Designing a nanobody against a YbaB/EbfC family protein

A binder at this site faces two kinds of chemistry: a helix that displays methionine and alanines between charged side chains, and a proline- and glycine-rich loop that offers largely backbone. The target is a YbaB/EbfC DNA-binding family protein from Amycolatopsis. All structures and outcomes here come from a predictive model, and real binding may differ.

Target sequence: MDGQIQYREFASALRGFRKTLTGIEATADSPGGLVRATTDAHGRLLELELDRRIYRATDSRALAATIAMTVHAAAEAARAEIERIAGELFSR

Starting nanobody: QVQLVESGGGLVQAGGSLRLSCAASGFTISKFSMYWYRQAPGKEREWVAAISPSGDYKEYADSVKGRFTISRDNAKNTVYLQMNSLKPEDTAVYYCYVYVDDAYWGQGTQVTVSA

Co-folded model of the target and the binder:
């Protein structure tokens, strides 16, 4: 009897945790606000915003590196939020 | 009062090495991507290297890839640029850069590479 109640409470907490993880997104900005990227917790790119000033860039390699860096920064922020939430769950 | 202070520049012969440091104060670098730029006389400031907040992802300009290494020590609130196999073309003022709530630049450190 008590084990079934604890199991249901545990399963409910796990389902809530999975929903929270599924919904985690993070946004990062590049220097000068030229690039903004939003990713989920798996690092999947969900949104990429480019300021029209990027069309003035004369170095496409530098622009590409800036975009990549911004995407990675967003993914790192989303991953950090997952780690924070997991830490709170296990610390009771 | 976000502040970035670069150090470690100097005069070095081609093929030599230097290690630049960027000491940050007024904020904690651990949450921010950090960047190195450089500016040669008469030229526009150009990007050199970038490092993600955790340090797990790094990017370099093609002209320095394989020779320069960006790193960070978040506990010391400091970013580094290890410059190896230096060429005269690397002669510039090197700047540390971060975007927190606005753009912040260091004062720069001069690197001069003689032939």
């Amino acid at each position: 009897m008590d084990g079934q109640i604890q199991y249901r409470e545990f399963a409910s907490a796990l389902r809530g945790f999975r929903k929270t993880l599924t919904g985690i997104e993070a946004t990062a900005d590049s220097p000068g606000g030229l690039v903004r990227a939003t990713t989920d917790a798996h690092g999947r790119l969900l949104e990429l915003e480019l300021d029209r000033r990027i069309y003035r860039a004369t170095d496409s390699r530098a622009l590409a590196a800036t975009i990549a860096m911004t995407v990675h920064a967003a993914a790192e922020a989303a991953r950090a939020e997952i780690e924070r939430i997991a830490g709170e769950l296990f610390s009771r | 009062q976000v502040q970035l202070v670069e150090s470690g520049g100097g005069l070095v012969q081609a093929g030599g090495s230097l290690r630049l440091s960027c000491a940050a104060s007024g904020f904690t670098i651990s949450k921010f991507s950090m960047y190195w730029y450089r500016q040669a006389p008469g030229k526009e400031r150009e990007w050199v290297a970038a490092i993600s907040p955790s340090g797990d992802y790094k990017e370099y300009a093609d002209s320095v890839k394989g020779r320069f290494t960006i790193s960070r020590d978040n506990a010391k609130n400091t970013v580094y640029l290890q410059m190896n196999s230096l060429k005269p073309e690397d002669t510039a003022v090197y700047y540390c850069y971060v975007y927190v709530d606005d753009a912040y630049w260091g004062q720069g450190t001069q690197v001069t590479v003689s032939a």

Residues are numbered sequentially along each chain, not by an antibody scheme. Each step mutates the running best, initially the starting nanobody.

Step 1 makes K58Y in CDR2, where the lysine only grazes target M69. The variant is predicted to bind worse and is dropped. It has no reliable placement on the target, and so marginal an original contact does not explain why.

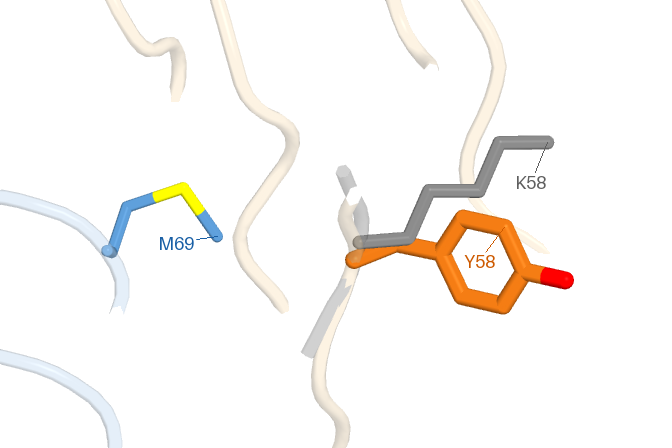
K58Y beside target M69, with the old side chain gray, the new one orange and target residues blue. Throughout, dashed lines are the polar contacts of just the one model drawn; some don't hold up in repeat predictions, and the text doesn't count them.

Step 2 tries Y35W+E59F. Binder Y35 rests against target P31 and M69, while binder E59 forms a salt bridge with target R61 and touches A65 and M69. Predicted binding is far worse, and no dependable complex emerges. Two larger rings may crowd the interface, or the lost charge may matter.

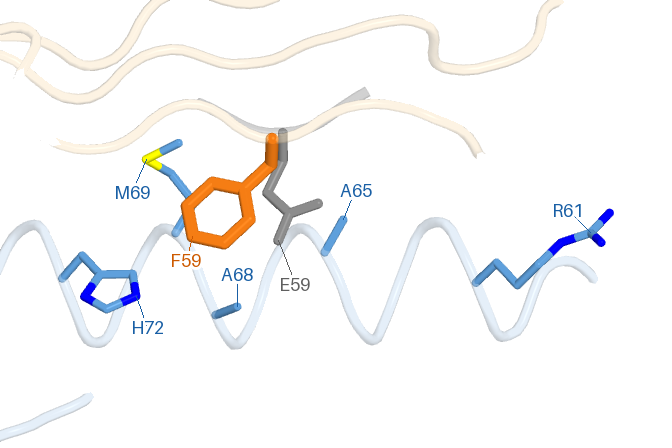
E59F among target R61, A65, A68, M69 and H72.

Step 3, P53I, replaces a CDR2 proline lying against target A73. This design is predicted to bind far worse. Its position on the target is uncertain, but proline's compact, rigid ring may help the loop fit the helix.

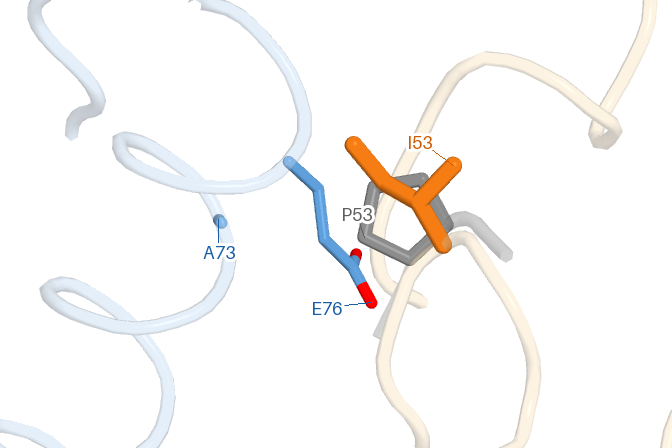
P53I near target A73 and E76.

Step 4 introduces A103D in CDR3, where the alanine has no lasting contact with the target. The variant is predicted to bind far better and becomes the running best. The aspartate hydrogen-bonds to the backbone of target G32, and binder Y99 now meets target S30 and G32. Glycine leaves its backbone accessible, and a carboxylate is a good partner for an amide NH. Anchoring this loop apparently outweighs two drawbacks: binder Y35 loses target M69, and binder D56 approaches the similarly charged target E76.

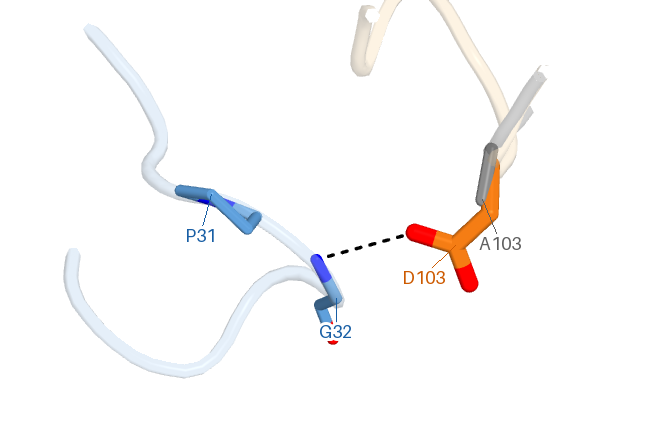
A103D next to target P31 and G32.

Step 5 combines S52N+K58T. The serine hydrogen-bonds to target E76, and the lysine brushes target M69. The pair is predicted to bind far worse and is discarded. Both contacts survive, and binder P53 adds one with target E76, so the contacts leave the decline unexplained.

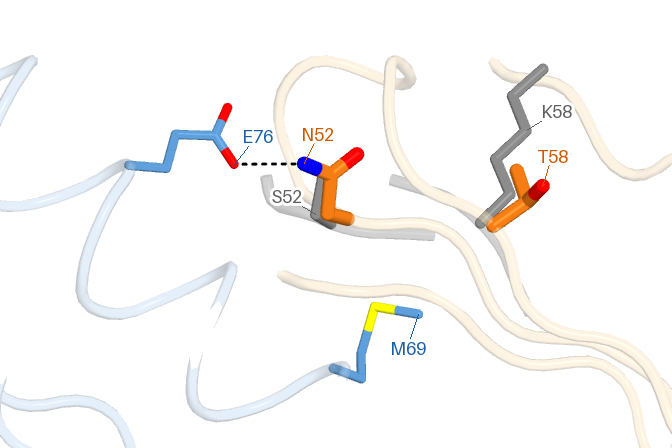
S52N+K58T with target M69 and E76.

Step 6 makes F32W+S33A in CDR1. Binder F32 has no consistent target partner, whereas S33 lies against target M69. Binding is predicted to be better, and both mutations are kept. W32 still makes no regular contact, and A33 stays on the methionine. Elsewhere, binder Y35 regains target M69 as binder E59 leaves it, and target R61 gains a salt bridge from E59 and a hydrogen bond from the backbone of binder Y60. Alanine may suit the nonpolar methionine, or tryptophan may reshape the loop; neither can be credited alone.

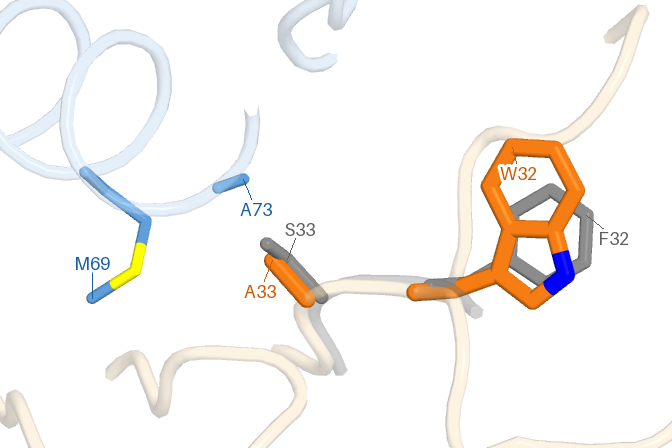
F32W+S33A with target M69 and A73.

Step 7 tests Y35H+K58N, changing the tyrosine that spans target P31 and M69 and the lysine at the edge of M69. The result is predicted to bind far worse, with no trustworthy arrangement of the two chains. A smaller, more polar histidine might cover that nonpolar patch poorly, although K58N could contribute.

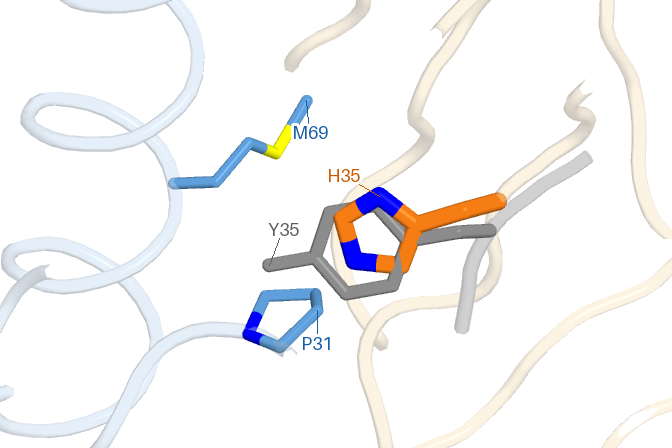
Y35H near target P31 and M69.

Step 8, Y97N, replaces a CDR3 tyrosine that touches target P31 and hydrogen-bonds to the backbone of target G32. The design is predicted to bind better and takes over as the running best. Asparagine loses the hydrogen bond but still touches P31, which binder framework residue Y37 now also reaches. A smaller side chain plausibly lets the proline settle closer.

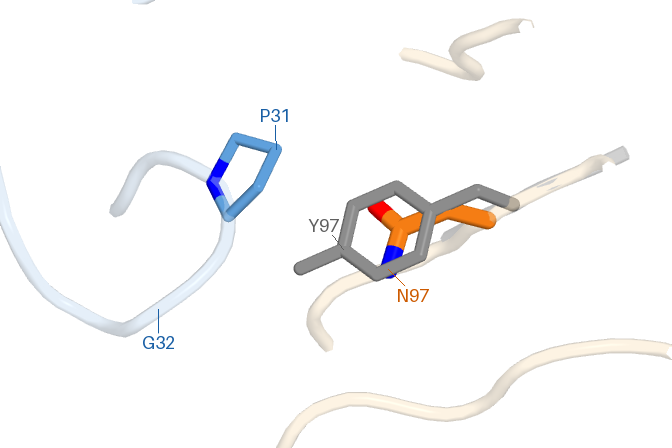
Y97N beside target P31 and G32.

Step 9 makes S52R at the serine that hydrogen-bonds to target E76. Predicted binding becomes far worse, and the nanobody cannot be placed with confidence. Arginine complements glutamate in charge, but there is probably too little room for it here.

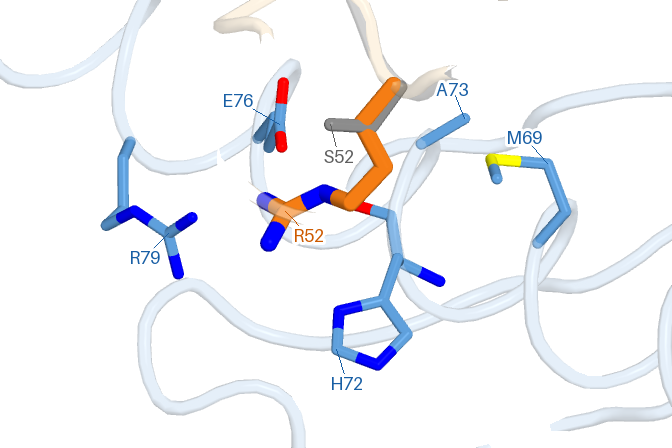
S52R laid onto the earlier design's pose, among target M69, H72, A73, E76 and R79.

Step 10 applies K58T alone, at the lysine that skims target M69. It is predicted to bind about as well, so the running best keeps lysine. Threonine makes the same faint contact. This points to S52N as the likely cause of the decline in step 5, although the surrounding design has since changed.

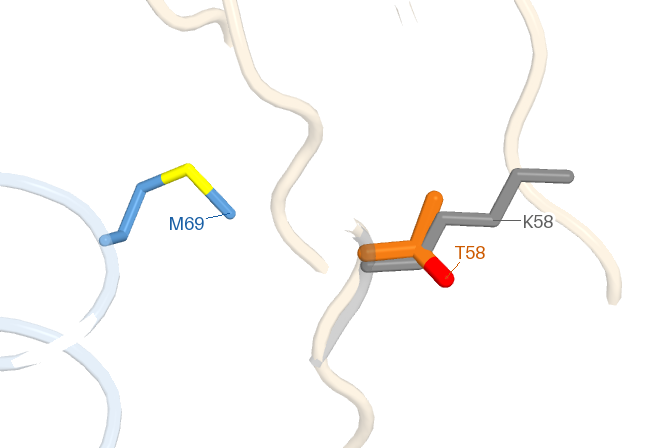
K58T beside target M69.

Step 11, A50V, enlarges a CDR2 alanine in contact with target M69. With valine, the nanobody is predicted to bind far worse. V50 still touches the methionine and binder S52 joins it, but binder Y35 loses target M69 and binder Y37 loses target P31. The extra methyl groups seem to disturb an already close fit.

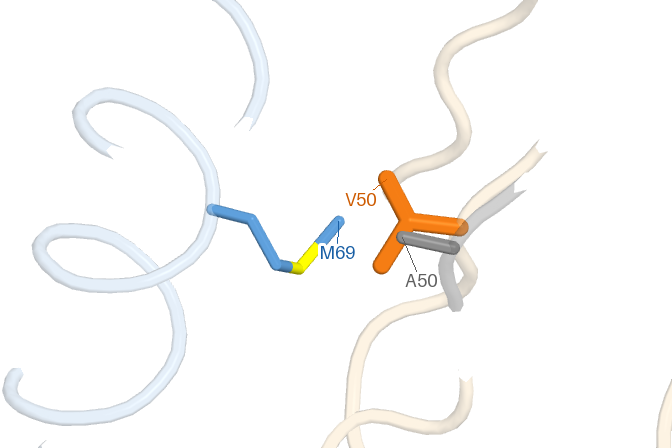
A50V against target M69.

Step 12 pairs Y35I+S54D. The tyrosine covers target P31 and M69, and the serine hydrogen-bonds to target E76 through both backbone and side chain. This variant is predicted to bind far worse and yields no reliable bound structure. Losing the broad ring and placing an acid beside a glutamate are both plausible causes.

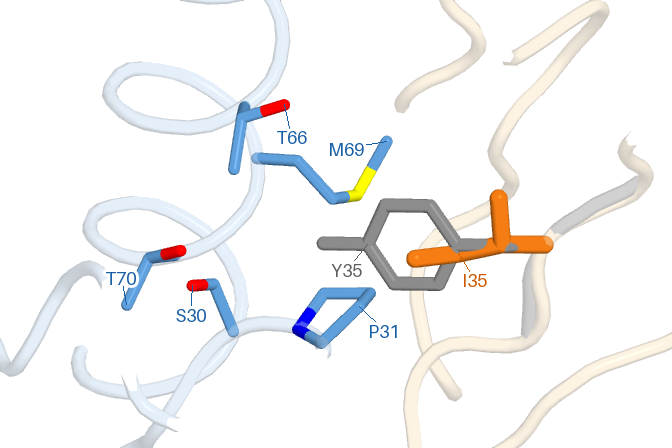
Y35I laid onto the earlier design's pose, with target S30, P31, T66, M69 and T70.

Step 13 makes S54Y, at that same serine doubly bonded to target E76. The prediction is worse binding. Tyrosine keeps the backbone bond, lies against target E76, R79 and A80, and hydrogen-bonds to target E83, while binder D56 gains a salt bridge with target R79. These additions apparently fail to replace serine's short side-chain bond to E76, a reminder that a larger interface need not be a better one.

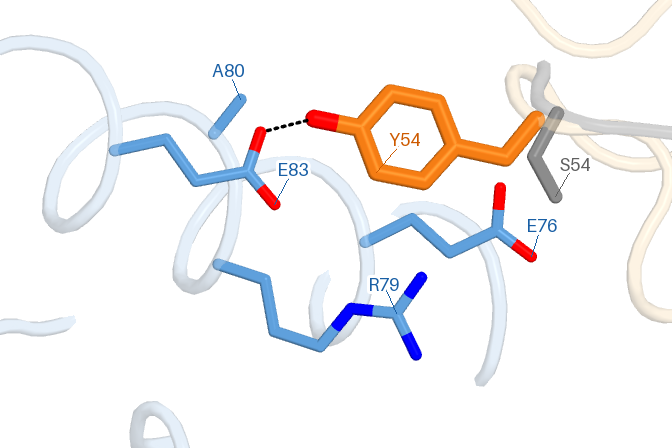
S54Y among target E76, R79, A80 and E83.

Step 14 tries D103P. In the running best, this aspartate touches target P31 and bonds to the backbone of target G32. The proline variant is predicted to bind far worse. It only just reaches G32 and has no side-chain group for hydrogen bonding, which supports the idea that aspartate anchors the target loop.

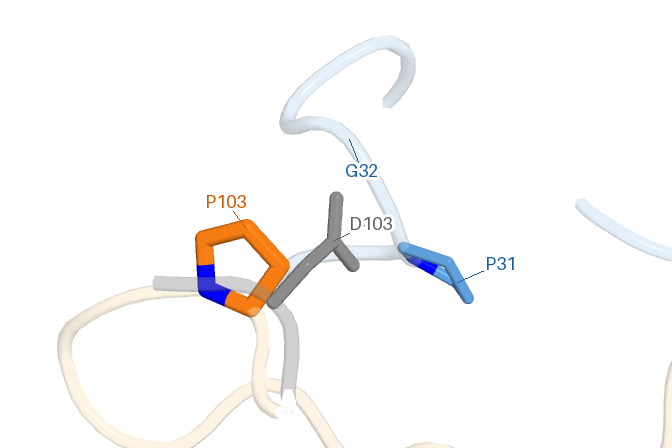
D103P next to target P31 and G32.

Step 15 applies P53I to the present running best, where the proline still meets target A73. Here too the mutant is predicted to bind far worse. Isoleucine touches target A73 and E76 and bonds to E76 through its backbone, but binder Y37 loses target P31. A local change at the helix may shift the fit across the interface.

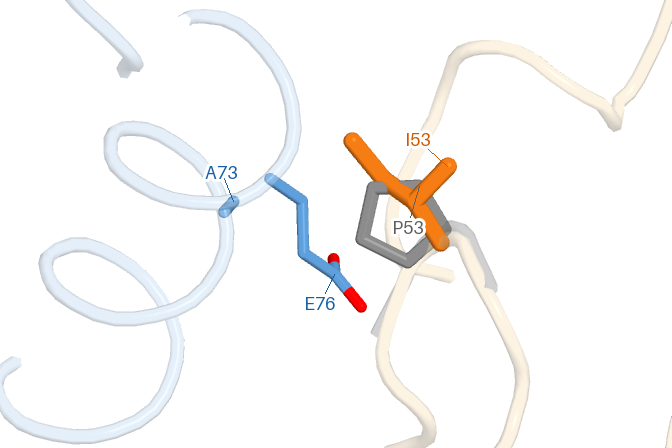
P53I with target A73 and E76.

Step 16 combines Y57R+Y99H. Binder Y57 lies across target A68, M69 and H72, and binder Y99 covers target D29 through G33. Together the mutations are predicted to make binding worse. Arginine retains only H72, and histidine only D29 and S30, with a hydrogen bond to the S30 backbone. Binder S52 gains contact with target M69, and binder D56 bonds to target H72. Reduced aromatic coverage probably outweighs these gains, though each mutation's share is unknown.

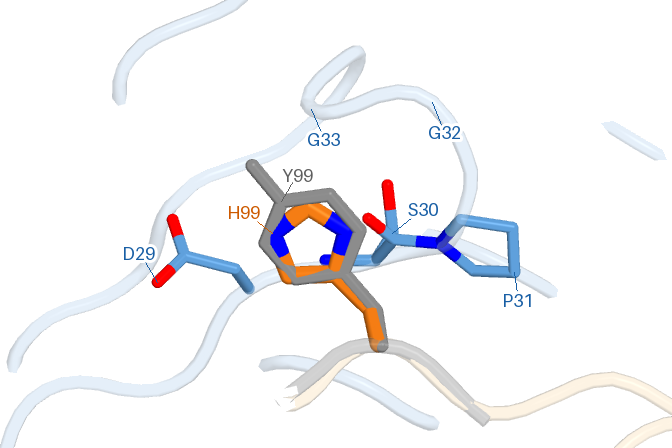
Y99H along target D29, S30, P31, G32 and G33.

The best design overall carries F32W+S33A+Y97N+A103D. It is predicted to bind far better than the start, with a confidently modelled interface.

Final nanobody: QVQLVESGGGLVQAGGSLRLSCAASGFTISKWAMYWYRQAPGKEREWVAAISPSGDYKEYADSVKGRFTISRDNAKNTVYLQMNSLKPEDTAVYYCNVYVDDDYWGQGTQVTVSA

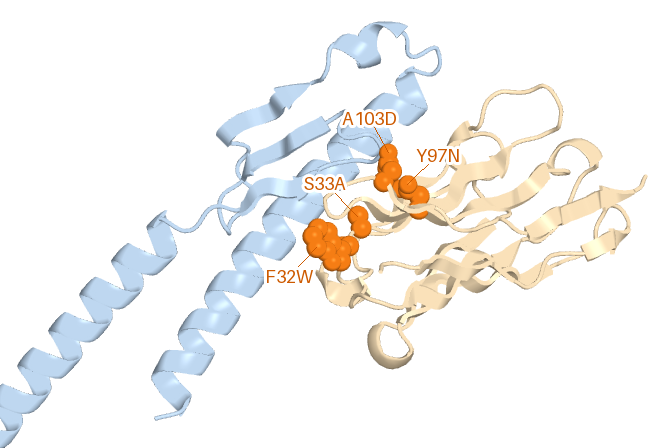
The whole final complex, with the target pale blue, the binder pale orange and side chains that differ from the start as orange spheres.

The predictions favor a binder that holds both the target's loop and its helix. At the loop, they favor an aspartate at binder position 103 for the backbone of target G32, and asparagine over tyrosine at 97, with binder Y37 against target P31 and binder Y99 spread along the loop. Around target M69, they favor small residues at binder 33 and 50 and tyrosines at 35 and 57, although 33, 35, 57 and 99 change only in paired mutations. Near target A73 and E76, they favor proline at binder 53 between short, hydrogen-bonding serines at 52 and 54. Binder W47 and D62, both untested, meet the helix around target R61 to A65.

The changes to avoid, on these predictions, are added bulk at binder 50, 52 or 54, isoleucine at 53, tyrosine at 58, and loss of the hydrogen-bonding side chain at 103.